The binder covers a surface on the phage tail assembly protein from Aquibium sp. ELW1220 that is mostly helical, with some loop at its edges. Much of it is nonpolar, with small alanines and glycines between larger side chains, and charged residues of both signs are scattered around it. The binder is a 73-residue helical minibinder.

Target sequence: MARTVTINLREPIEHDGMVIAEVTVRSPKVRDLRAIDVEAGKDATEFDKGIVMASLLTGIPVEAVEEMGASDFAAVSEAVAGFMQAGAAPSSGAA

Starting binder sequence: MSLDEEIKEILAERMPSVLEDDFRIVFYAIIATAGMKSNVKTIEDFKNFLREEISETEEPNRKEFLEIFLEKL

A model of the two together, with the target as the first chain:
Amino acid sequence: MARTVTINLREPIEHDGMVIAEVTVRSPKVRDLRAIDVEAGKDATEFDKGIVMASLLTGIPVEAVEEMGASDFAAVSEAVAGFMQAGAAPSSGAA
Amino acid sequence: MSLDEEIKEILAERMPSVLEDDFRIVFYAIIATAGMKSNVKTIEDFKNFLREEISETEEPNRKEFLEIFLEKL
């Protein structure tokens, strides 16, 4: 089962003539890390990888992610962190 | 070397497990947020960003991740 969080954008964005007023963030998978590296490219910064990651998890293009308001992107960051367990930092290696 | 790569290297050296799968995903989310929200030019700027996010975030897992990253820097 895929877990998702839907975020209503405080600042709707426009991409290709369409208004995006909400995004749905899915729970990351291990294969998403590989997809991030491939999509961002060898010389991508960690910032670039974060933008690519948000694009992959929301299904909207990188160009649209880059147009998001900073507080709306912070909400995406909260959704992503909510899928992970910080208090069990070593547990991610126990798979 | 760019600032975001420097941050990653410091974290990887001080807690290599911090940049394993789950932590790396959260790190990407946090570093991208820093790039969008603030004019972060130095490690100290990034630490200030982390302190601000810790006070503002309402997601307890995110708060704990932010606190861990700040502690290791």
């Amino acid at each position: 089962m895929a877990r998702t969080v839907t975020i209503n954008l405080r600042e709707p964005i426009e991409h290709d003539g369409m208004v995006i007023a909400e995004v749905t963030v899915r729970s990351p998978k291990v294969r998403d890390l590989r997809a991030i590296d491939v999509e961002a490219g060898k010389d991508a910064t960690e910032f670039d990888k974060g933008i690519v990651m948000a694009s992959l998890l929301t299904g909207i293009p990188v160009e649209a992610v880059e147009e998001m308001g900073a507080s709306d992107f912070a909400a995406v960051s909260e959704a992503v962190a909510g899928f992970m367990q910080a208090g069990a930092a070593p547990s991610s290696g126990a798979a | 070397m760019s600032l975001d790569e420097e941050i990653k290297e410091i974290l990887a050296e001080r807690m290599p497990s911090v940049l394993e799968d789950d932590f790396r995903i959260v790190f990407y989310a946090i570093i991208a947020t820093a790039g969008m929200k603030s004019n972060v030019k130095t490690i100290e700027d990034f630490k200030n960003f982390l302190r601000e996010e810790i006070s503002e975030t309402e997601e307890p897992n995110r708060k704990e991740f932010l606190e861990i990253f700040l502690e290791k820097l």

Everything below, structures and outcomes alike, is computed; nothing here has been measured in a lab.

In the starting model, helix 2 of the binder lies across the middle of the site. Its A32 and M36 sit against the target's F47 and F73, Y28 reaches I36, K49 and M53, and I25 meets P28, L33 and M53. Helix 1 adds D4 and K8 near the target's E46. Helix 4 covers the other edge, with R62 by S77, E78 and A81, and F65 by M84, Q85 and A86. Each trial below mutates the current lead, meaning the best design so far.

Trial 1 makes M36L and E58M in the starting design. The prediction puts it level with the current lead, which stays as it is. M36, on helix 2, rests against the target's F47, A70 and F73; L36 keeps the two phenylalanines but loses A70. Residue 58, in a loop, only grazes the target's E78 before and after. L is nonpolar like M, which probably explains why so little changes.

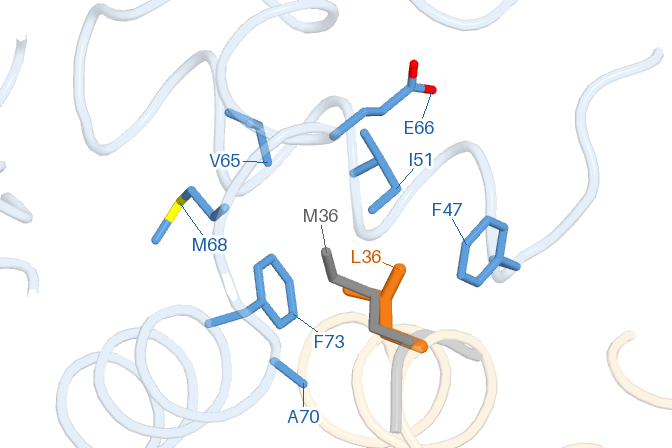
Close-up of M36L, with the old side chain gray, the new one orange and the target's F47, I51, V65, E66, M68, A70 and F73 in blue. Here and below, any dashes link polar atoms that lie close in one sampled model; a bond that most other predictions lack is treated as absent in the text.

Trial 2 makes D22L, R24E and F27E, all on helix 2. It is predicted to weaken binding by a large margin, so the current lead stands. In that lead, D22 touches the target's M84, R24 lies along L33, and F27 covers E46. With the mutations, the model no longer settles on a trustworthy placement for the binder, so there are no new contacts to read. One likely problem is E27, which would put a negative charge where F27 meets the negative E46. The trial can't separate the three.

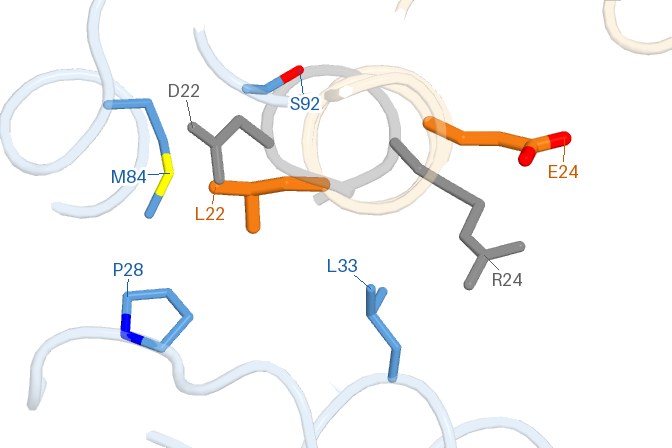
Close-up of D22L and R24E, laid onto the earlier design's pose, with the target's P28, L33, M84 and S92.

Trial 3 makes R62Y and F65Y, both on helix 4. It comes out ahead in the prediction and becomes the current lead. R62 hydrogen-bonds to the target's S77 and also touches E78 and A81; Y62 gives up that bond but still covers all three residues. Y65 keeps M84 and Q85 and loses A86. Nearby, the binder's T33 and the backbone of A29 both gain hydrogen bonds to S77. Perhaps an aromatic ring suits this mixed patch better than a charged chain, but the two mutations are tested only as a pair.

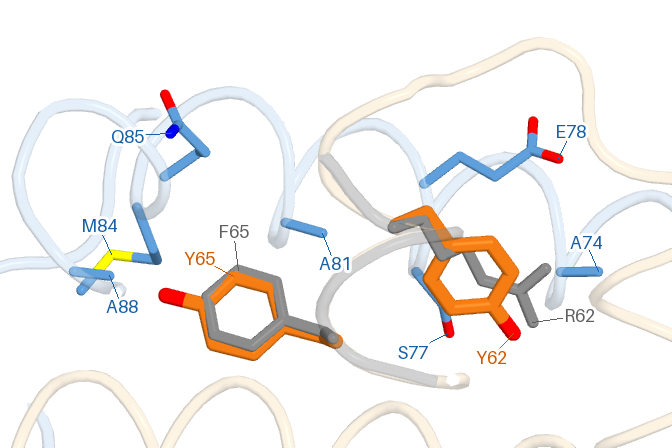
Close-up of R62Y and F65Y, with the target's A74, S77, E78, A81, M84, Q85 and A88.

Trial 4 makes M15L, E58S and Y65W. The modelled interface improves again, and all three mutations join the current lead. Residue 15 has no lasting contact with the target in either version, and S58 loses the light touch E58 had on E78. The visible change is on helix 4: Y65 meets the target's M84 and Q85, while W65 also reaches A81, A86 and A89 and hydrogen-bonds to the backbone of M84. The larger aromatic side chain plausibly accounts for the wider coverage, though the gain belongs to the set.

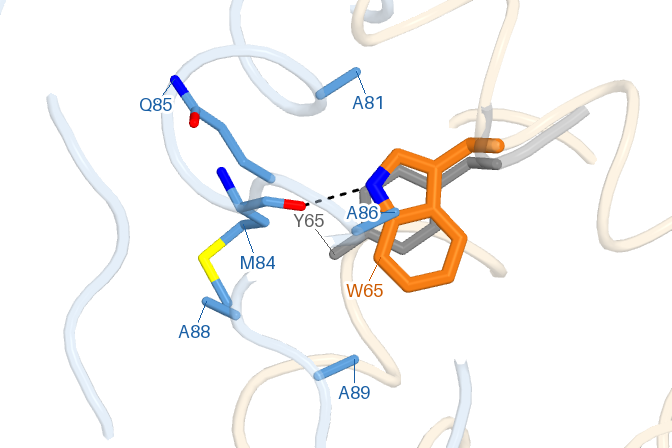
Close-up of Y65W, with the target's A81, M84, Q85, A86, A88 and A89.

Trial 5 makes E13S, A32G and E64S. It underperforms the current lead in silico, so none of the three is kept. E13 on helix 1 has no lasting contact to lose. A32, in the middle of helix 2, rests against the target's G50 and F73, and G32 merely skims them and F47. On helix 4, E64 sits against A86, and S64 hardly reaches it. Losing the A32 methyl group may leave the centre less well filled, but E64S could contribute too.

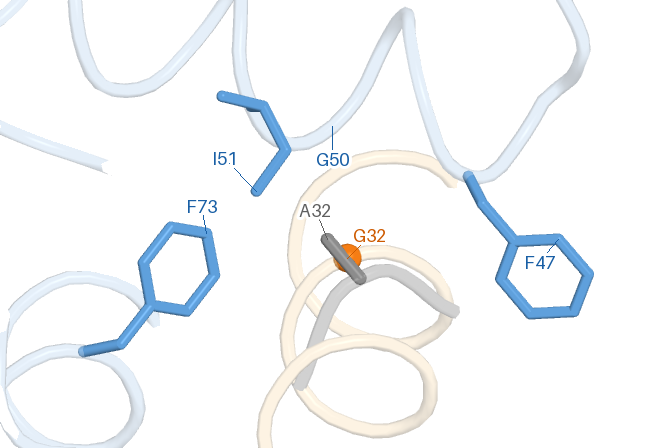
Close-up of A32G, with the target's F47, G50, I51 and F73.

Trial 6 makes S17N, F23Y and F27L. It falls far behind in the prediction, and the current lead is unchanged. In that lead, S17 touches the target's P90 and hydrogen-bonds to the backbone of S91, F23 lies against M84, A88 and A89, and F27 covers E46. The mutant has no reliable modelled placement, so its own contacts can't be compared. F23Y adds a polar hydroxyl in a largely nonpolar spot, which may hurt, but any of the three could be responsible.

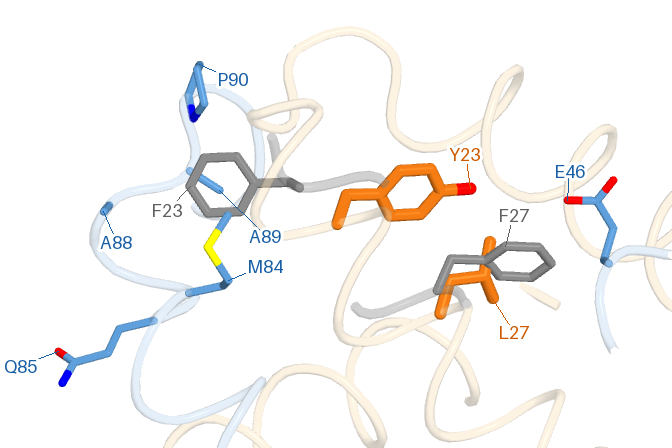
Close-up of F23Y and F27L, laid onto the earlier design's pose, with the target's E46, M84, Q85, A88, A89 and P90.

Trial 7 makes D22N, I31L and N61P. Binding is predicted to weaken greatly, and the current lead stays. This time the model does place the binder. N22 sits more firmly on the target's M84 than D22 does, and L31 keeps the E46 and F47 contacts of I31. On helix 4, N61 touches A81, G82 and Q85, while P61 keeps only G82. W65 also loses its hydrogen bond to the backbone of M84 and its contact with Q85. P lacks the polar side chain of N, so N61P is a reasonable suspect, though not an isolated one.

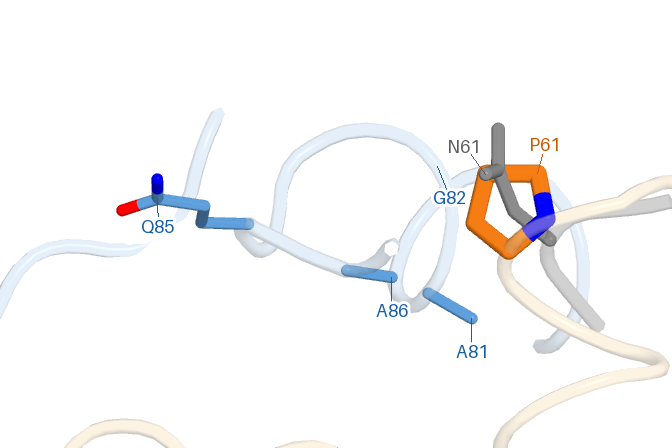
Close-up of N61P, with the target's A81, G82, Q85 and A86.

Trial 8 makes E9N and A32G. It comes out behind in the prediction, and neither mutation is carried forward. E9 on helix 1 has no lasting target contact, and neither does N9. A32 again goes from resting against the target's G50 and F73 to skimming them, while T33 picks up F73. With position 9 off the interface, the smaller G32 is the likelier cause, though E9N could still act through the binder itself.

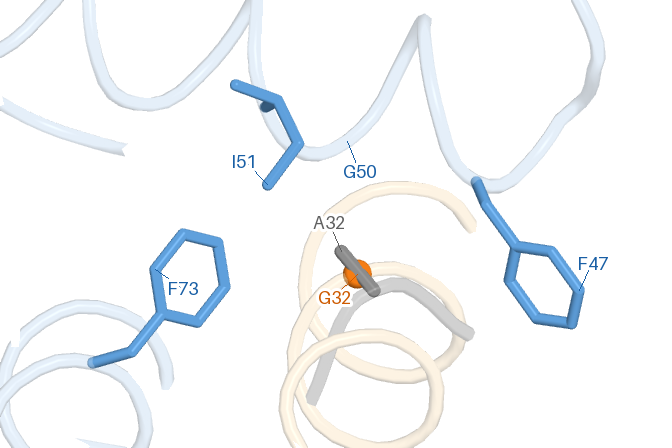
Close-up of A32G from this trial, with the target's F47, G50, I51 and F73.

Trial 9 makes A32G and E64S. This pair is also predicted to bind more weakly than the current lead, which stays in place. G32 just brushes the target's F47, G50, I51 and F73, and S64 loses most of the contact E64 has with A86. W65 no longer touches Q85. D4 gains T45 and T33 gains F73, but those additions don't rescue the result. Both new side chains are smaller than the old ones, which fits the looser contacts at both positions.

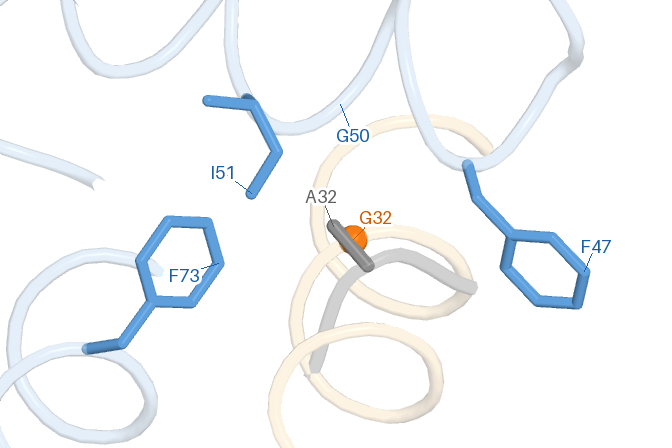
Close-up of A32G from this trial, with the target's F47, G50, I51 and F73.

Trial 10 makes E13S, L19S and E64D. It outperforms the current lead in silico, so all three are carried forward. Positions 13 and 19 lack lasting target contact before and after. On helix 4, the shorter D64 only grazes the target's A86, where E64 rests against it. Elsewhere, Y28 gains G50 and T33 gains F73. These shifts are small, and the contacts don't really explain the improvement. E13S also appears in trial 5, which loses, so it can't be credited alone.

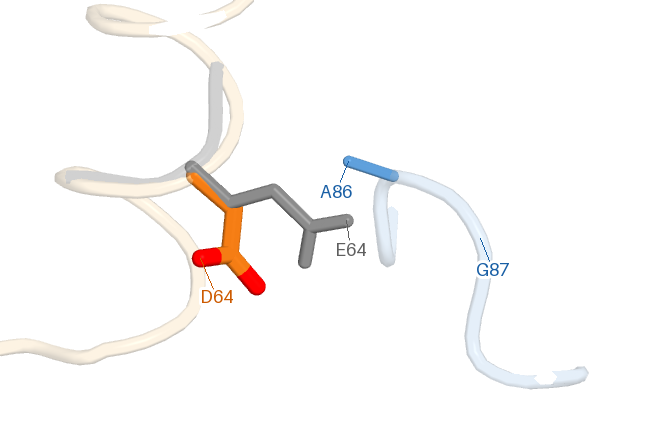
Close-up of E64D, with the target's A86 and G87.

Trial 11 makes T33W, G35L and W65F. The modelled interface deteriorates badly, and the current lead remains. There, T33 rests against the target's F73 and A74 and hydrogen-bonds to S77, G35 lightly touches F47, and W65 covers M84, Q85 and A86 while bonding to the backbone of M84. The mutant gets no dependable placement. W33 and L35 are both much bulkier than what they replace, so crowding on helix 2 is a fair inference, while F65 has no means of making the polar bond W65 makes.

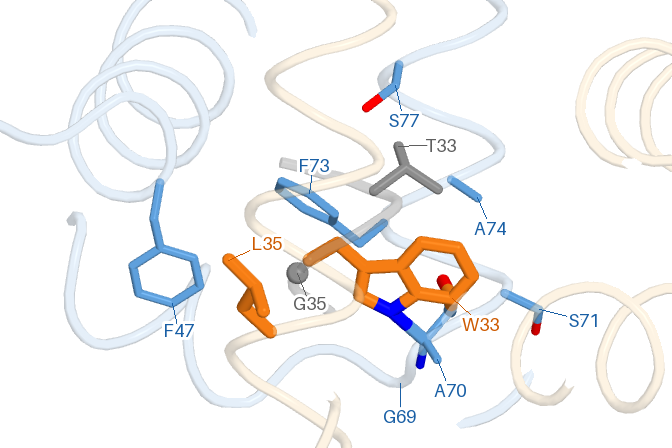
Close-up of T33W and G35L, with the target's F47, G69, A70, S71, F73, A74 and S77.

Trial 12 makes A32G and D64S. The prediction shows no real difference from the current lead, which is kept. G32 is once more a looser fit against the target's F47, G50 and F73, and S64 drops the faint contact D64 has with A86. D4 loses its hydrogen bond to the backbone of F47, I25 loses M53 and Y28 loses G50, while M36 gains I51. The contacts alone would suggest a loss, so they don't explain the tie.

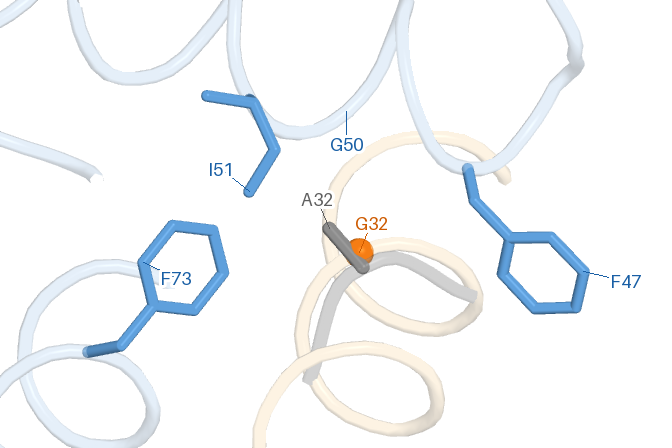
Close-up of A32G from this trial, with the target's F47, G50, I51 and F73.

Trial 13 makes I31H and T57R. It ranks behind the current lead in the prediction, and both mutations are dropped. I31 on helix 2 lies against the target's E46; H31 does too, and adds F47. In the loop, T57 hydrogen-bonds to E78, and R57 replaces that with a salt bridge. That looks favorable on charge, yet the pair still loses. D4's hydrogen bond to the backbone of F47 disappears, which may be part of the cost, but the contacts give no full answer.

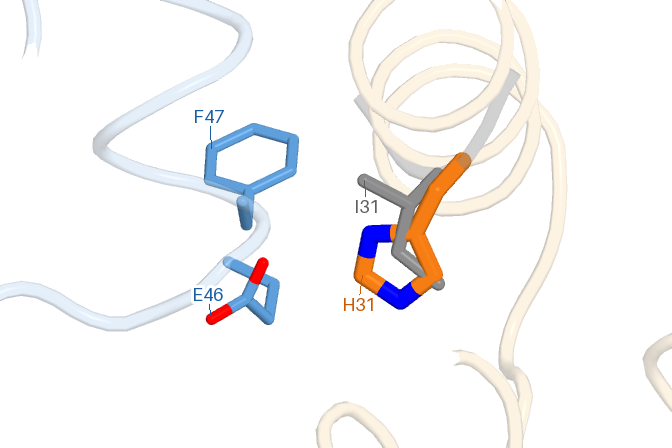
Close-up of I31H, with the target's E46 and F47.

Trial 14 makes Y28F and A29K, neighbors on helix 2. Predicted binding drops sharply, and the current lead holds. Y28 covers the target's I36, K49, G50 and M53, and A29 sits against S77 and V80 with its backbone hydrogen-bonded to S77. The mutant has no placement worth trusting. K29 brings a long, charged chain to a spot filled by a methyl group, so size and charge are likely trouble there, but Y28F also removes a hydroxyl and isn't tested separately.

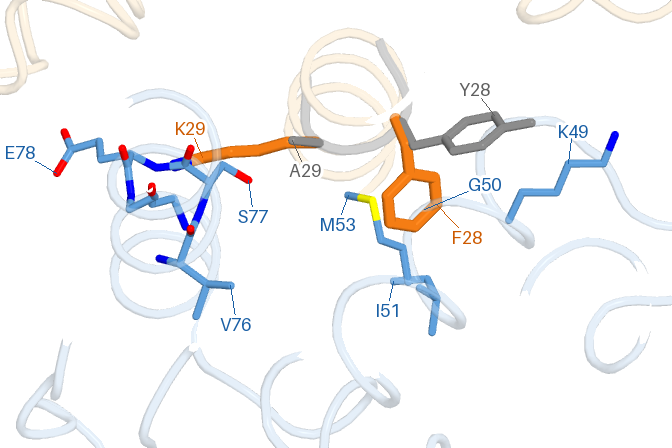
Close-up of Y28F and A29K, laid onto the earlier design's pose, with the target's K49, G50, I51, M53, A74, V76, S77, E78 and A79.

Trial 15 makes R24M, I31V and K37I. It lands far behind the current lead in silico, and nothing is carried over. R24 lies along the target's L33 and forms a salt bridge with D37; M24 keeps L33 but has no charge to offer D37. V31 holds E46 and adds F47, and I37 stays on A70 as K37 does. I25 loses M53. The missing salt bridge is the clearest loss and probably matters, though the other two mutations share the result.

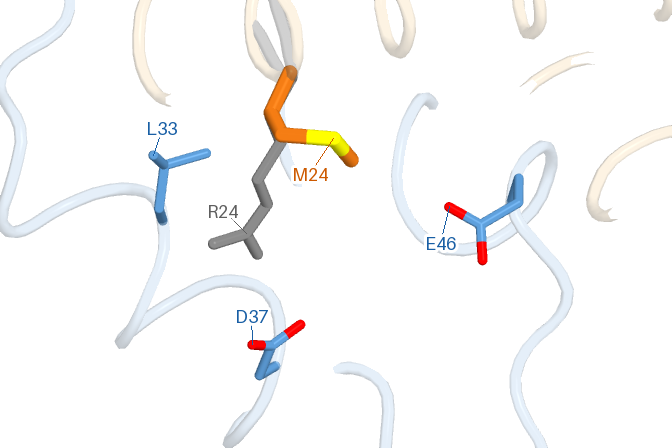
Close-up of R24M, with the target's L33, D37 and E46.

Trial 16 makes S17E, M36F and S58E. It is predicted to bind about as well as the current lead, which therefore stays. E17 makes no lasting target contact, like S17 in this lead, and residue 58 brushes E78 either way. M36 sits against the target's F47, A70 and F73; F36 gives up F47 and takes on I51, E66 and M68. One large nonpolar side chain replaces another, which may be why the exchange comes out even.

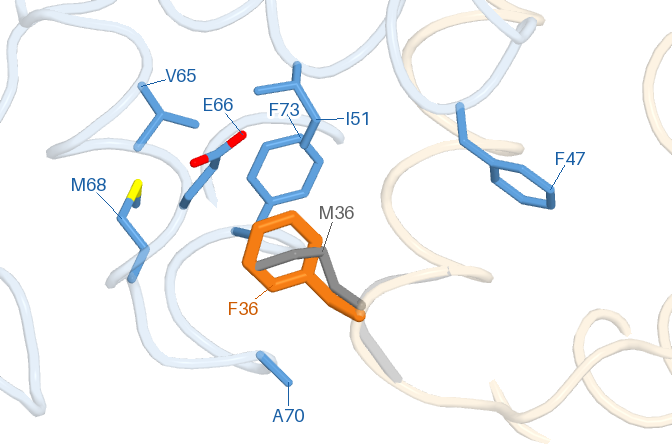
Close-up of M36F, with the target's F47, I51, V65, E66, M68, A70 and F73.

Trial 17 makes A29Q, A32Y and D64F. The prediction is much worse than for the current lead, which doesn't change. Q29 keeps the backbone hydrogen bond to the target's S77 and the contacts with S77 and V80. Y32 holds F47, G50 and F73 and adds I51, and F64 settles more firmly on A86. Yet Y28 loses G50 and M53. The bulk of Y32 in a spot that holds a small A may push its surroundings apart, so extra contact at one residue doesn't mean a better interface.

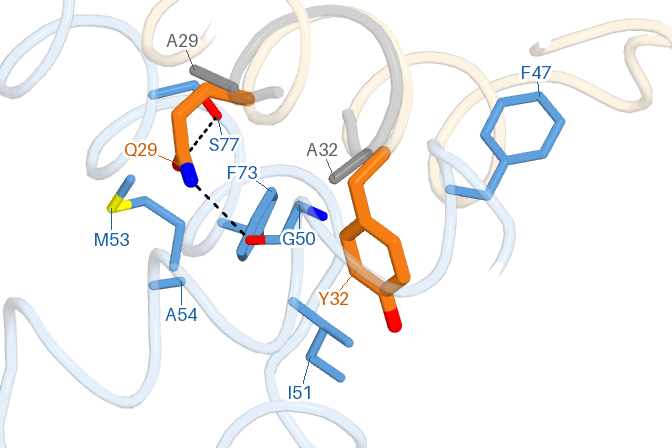
Close-up of A32Y and A29Q, with the target's F47, G50, I51, M53, A54, F73 and S77.

Trial 18 makes N61Y and W65L, both on helix 4. Binding is predicted to be far weaker, and the current lead survives. N61 touches the target's G82, and W65 covers M84, Q85 and A86 with a hydrogen bond to the backbone of M84. The mutant has no convincing modelled placement. L65 is smaller, not aromatic and unable to make that bond, which likely hurts, but N61Y puts a bulky ring beside G82 and may do damage too.

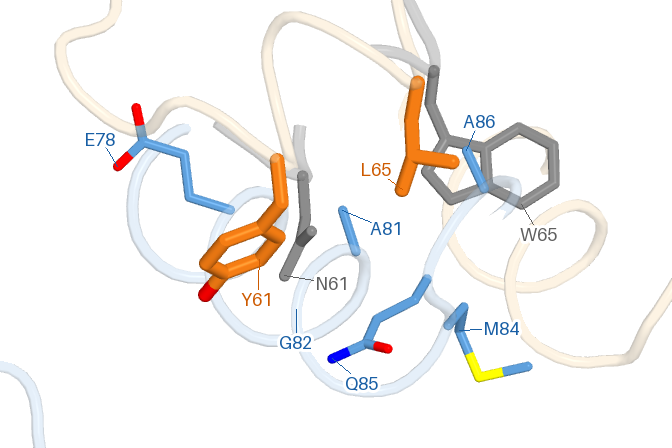
Close-up of N61Y and W65L, laid onto the earlier design's pose, with the target's E78, A81, G82, M84, Q85 and A86.

The best design overall is the one from trial 10. It carries E13S, M15L, L19S, E58S, R62Y, E64D and F65W relative to the start, and its predicted advantage over the start is large.

Best binder sequence: MSLDEEIKEILASRLPSVSEDDFRIVFYAIIATAGMKSNVKTIEDFKNFLREEISETSEPNYKDWLEIFLEKL

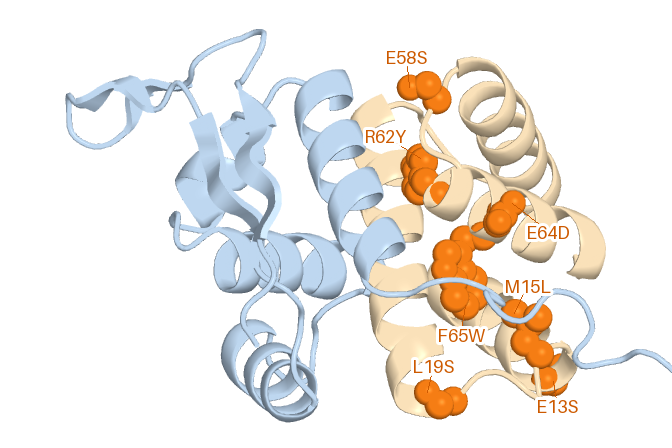
The whole complex, with the target in pale blue, the binder in pale orange and the side chains that differ from the start as orange spheres.

So what does this target want from a binder? On helix 4, the predictions favor aromatic side chains at 62 and 65. W65 is the best supported: it arrives in a winning set, and both trials that replace it, with F or L, lose heavily, though always alongside other mutations. It covers the target's M84, Q85 and A86 and bonds to the M84 backbone. Y62 covers S77, E78 and A81, but is tested only together with F65Y. N61 is best left alone, since P and Y both appear in heavy losses.

In the middle of helix 2, the predictions favor a small side chain at 32, facing the target's F47, G50 and F73. A fits best so far: G loses in three trials and ties in one, and the bulky Y sits in a heavy loss. A29 and T33 also look like places to stay small, by S77, though their larger replacements never appear alone. Position 36 is more forgiving, and M, L or F all seem to satisfy the nonpolar pocket around F73.

Around the edge, charge deserves attention. R24 pairs with the target's D37, and both E and M there turn up in large losses. K8 pairs with E46, and D4 bonds to the backbone of E46 and F47; neither is ever mutated, so keeping them is the cautious choice. Y28, F27 and I31 have no successful replacement either, though none is tested alone. Avoid a negative charge facing E46, bulk where the helices sit close, and swaps that trade away W65. Away from the contacts, at 13, 15 and 19, the winning sets show that changes can be tolerated, but not which of them help.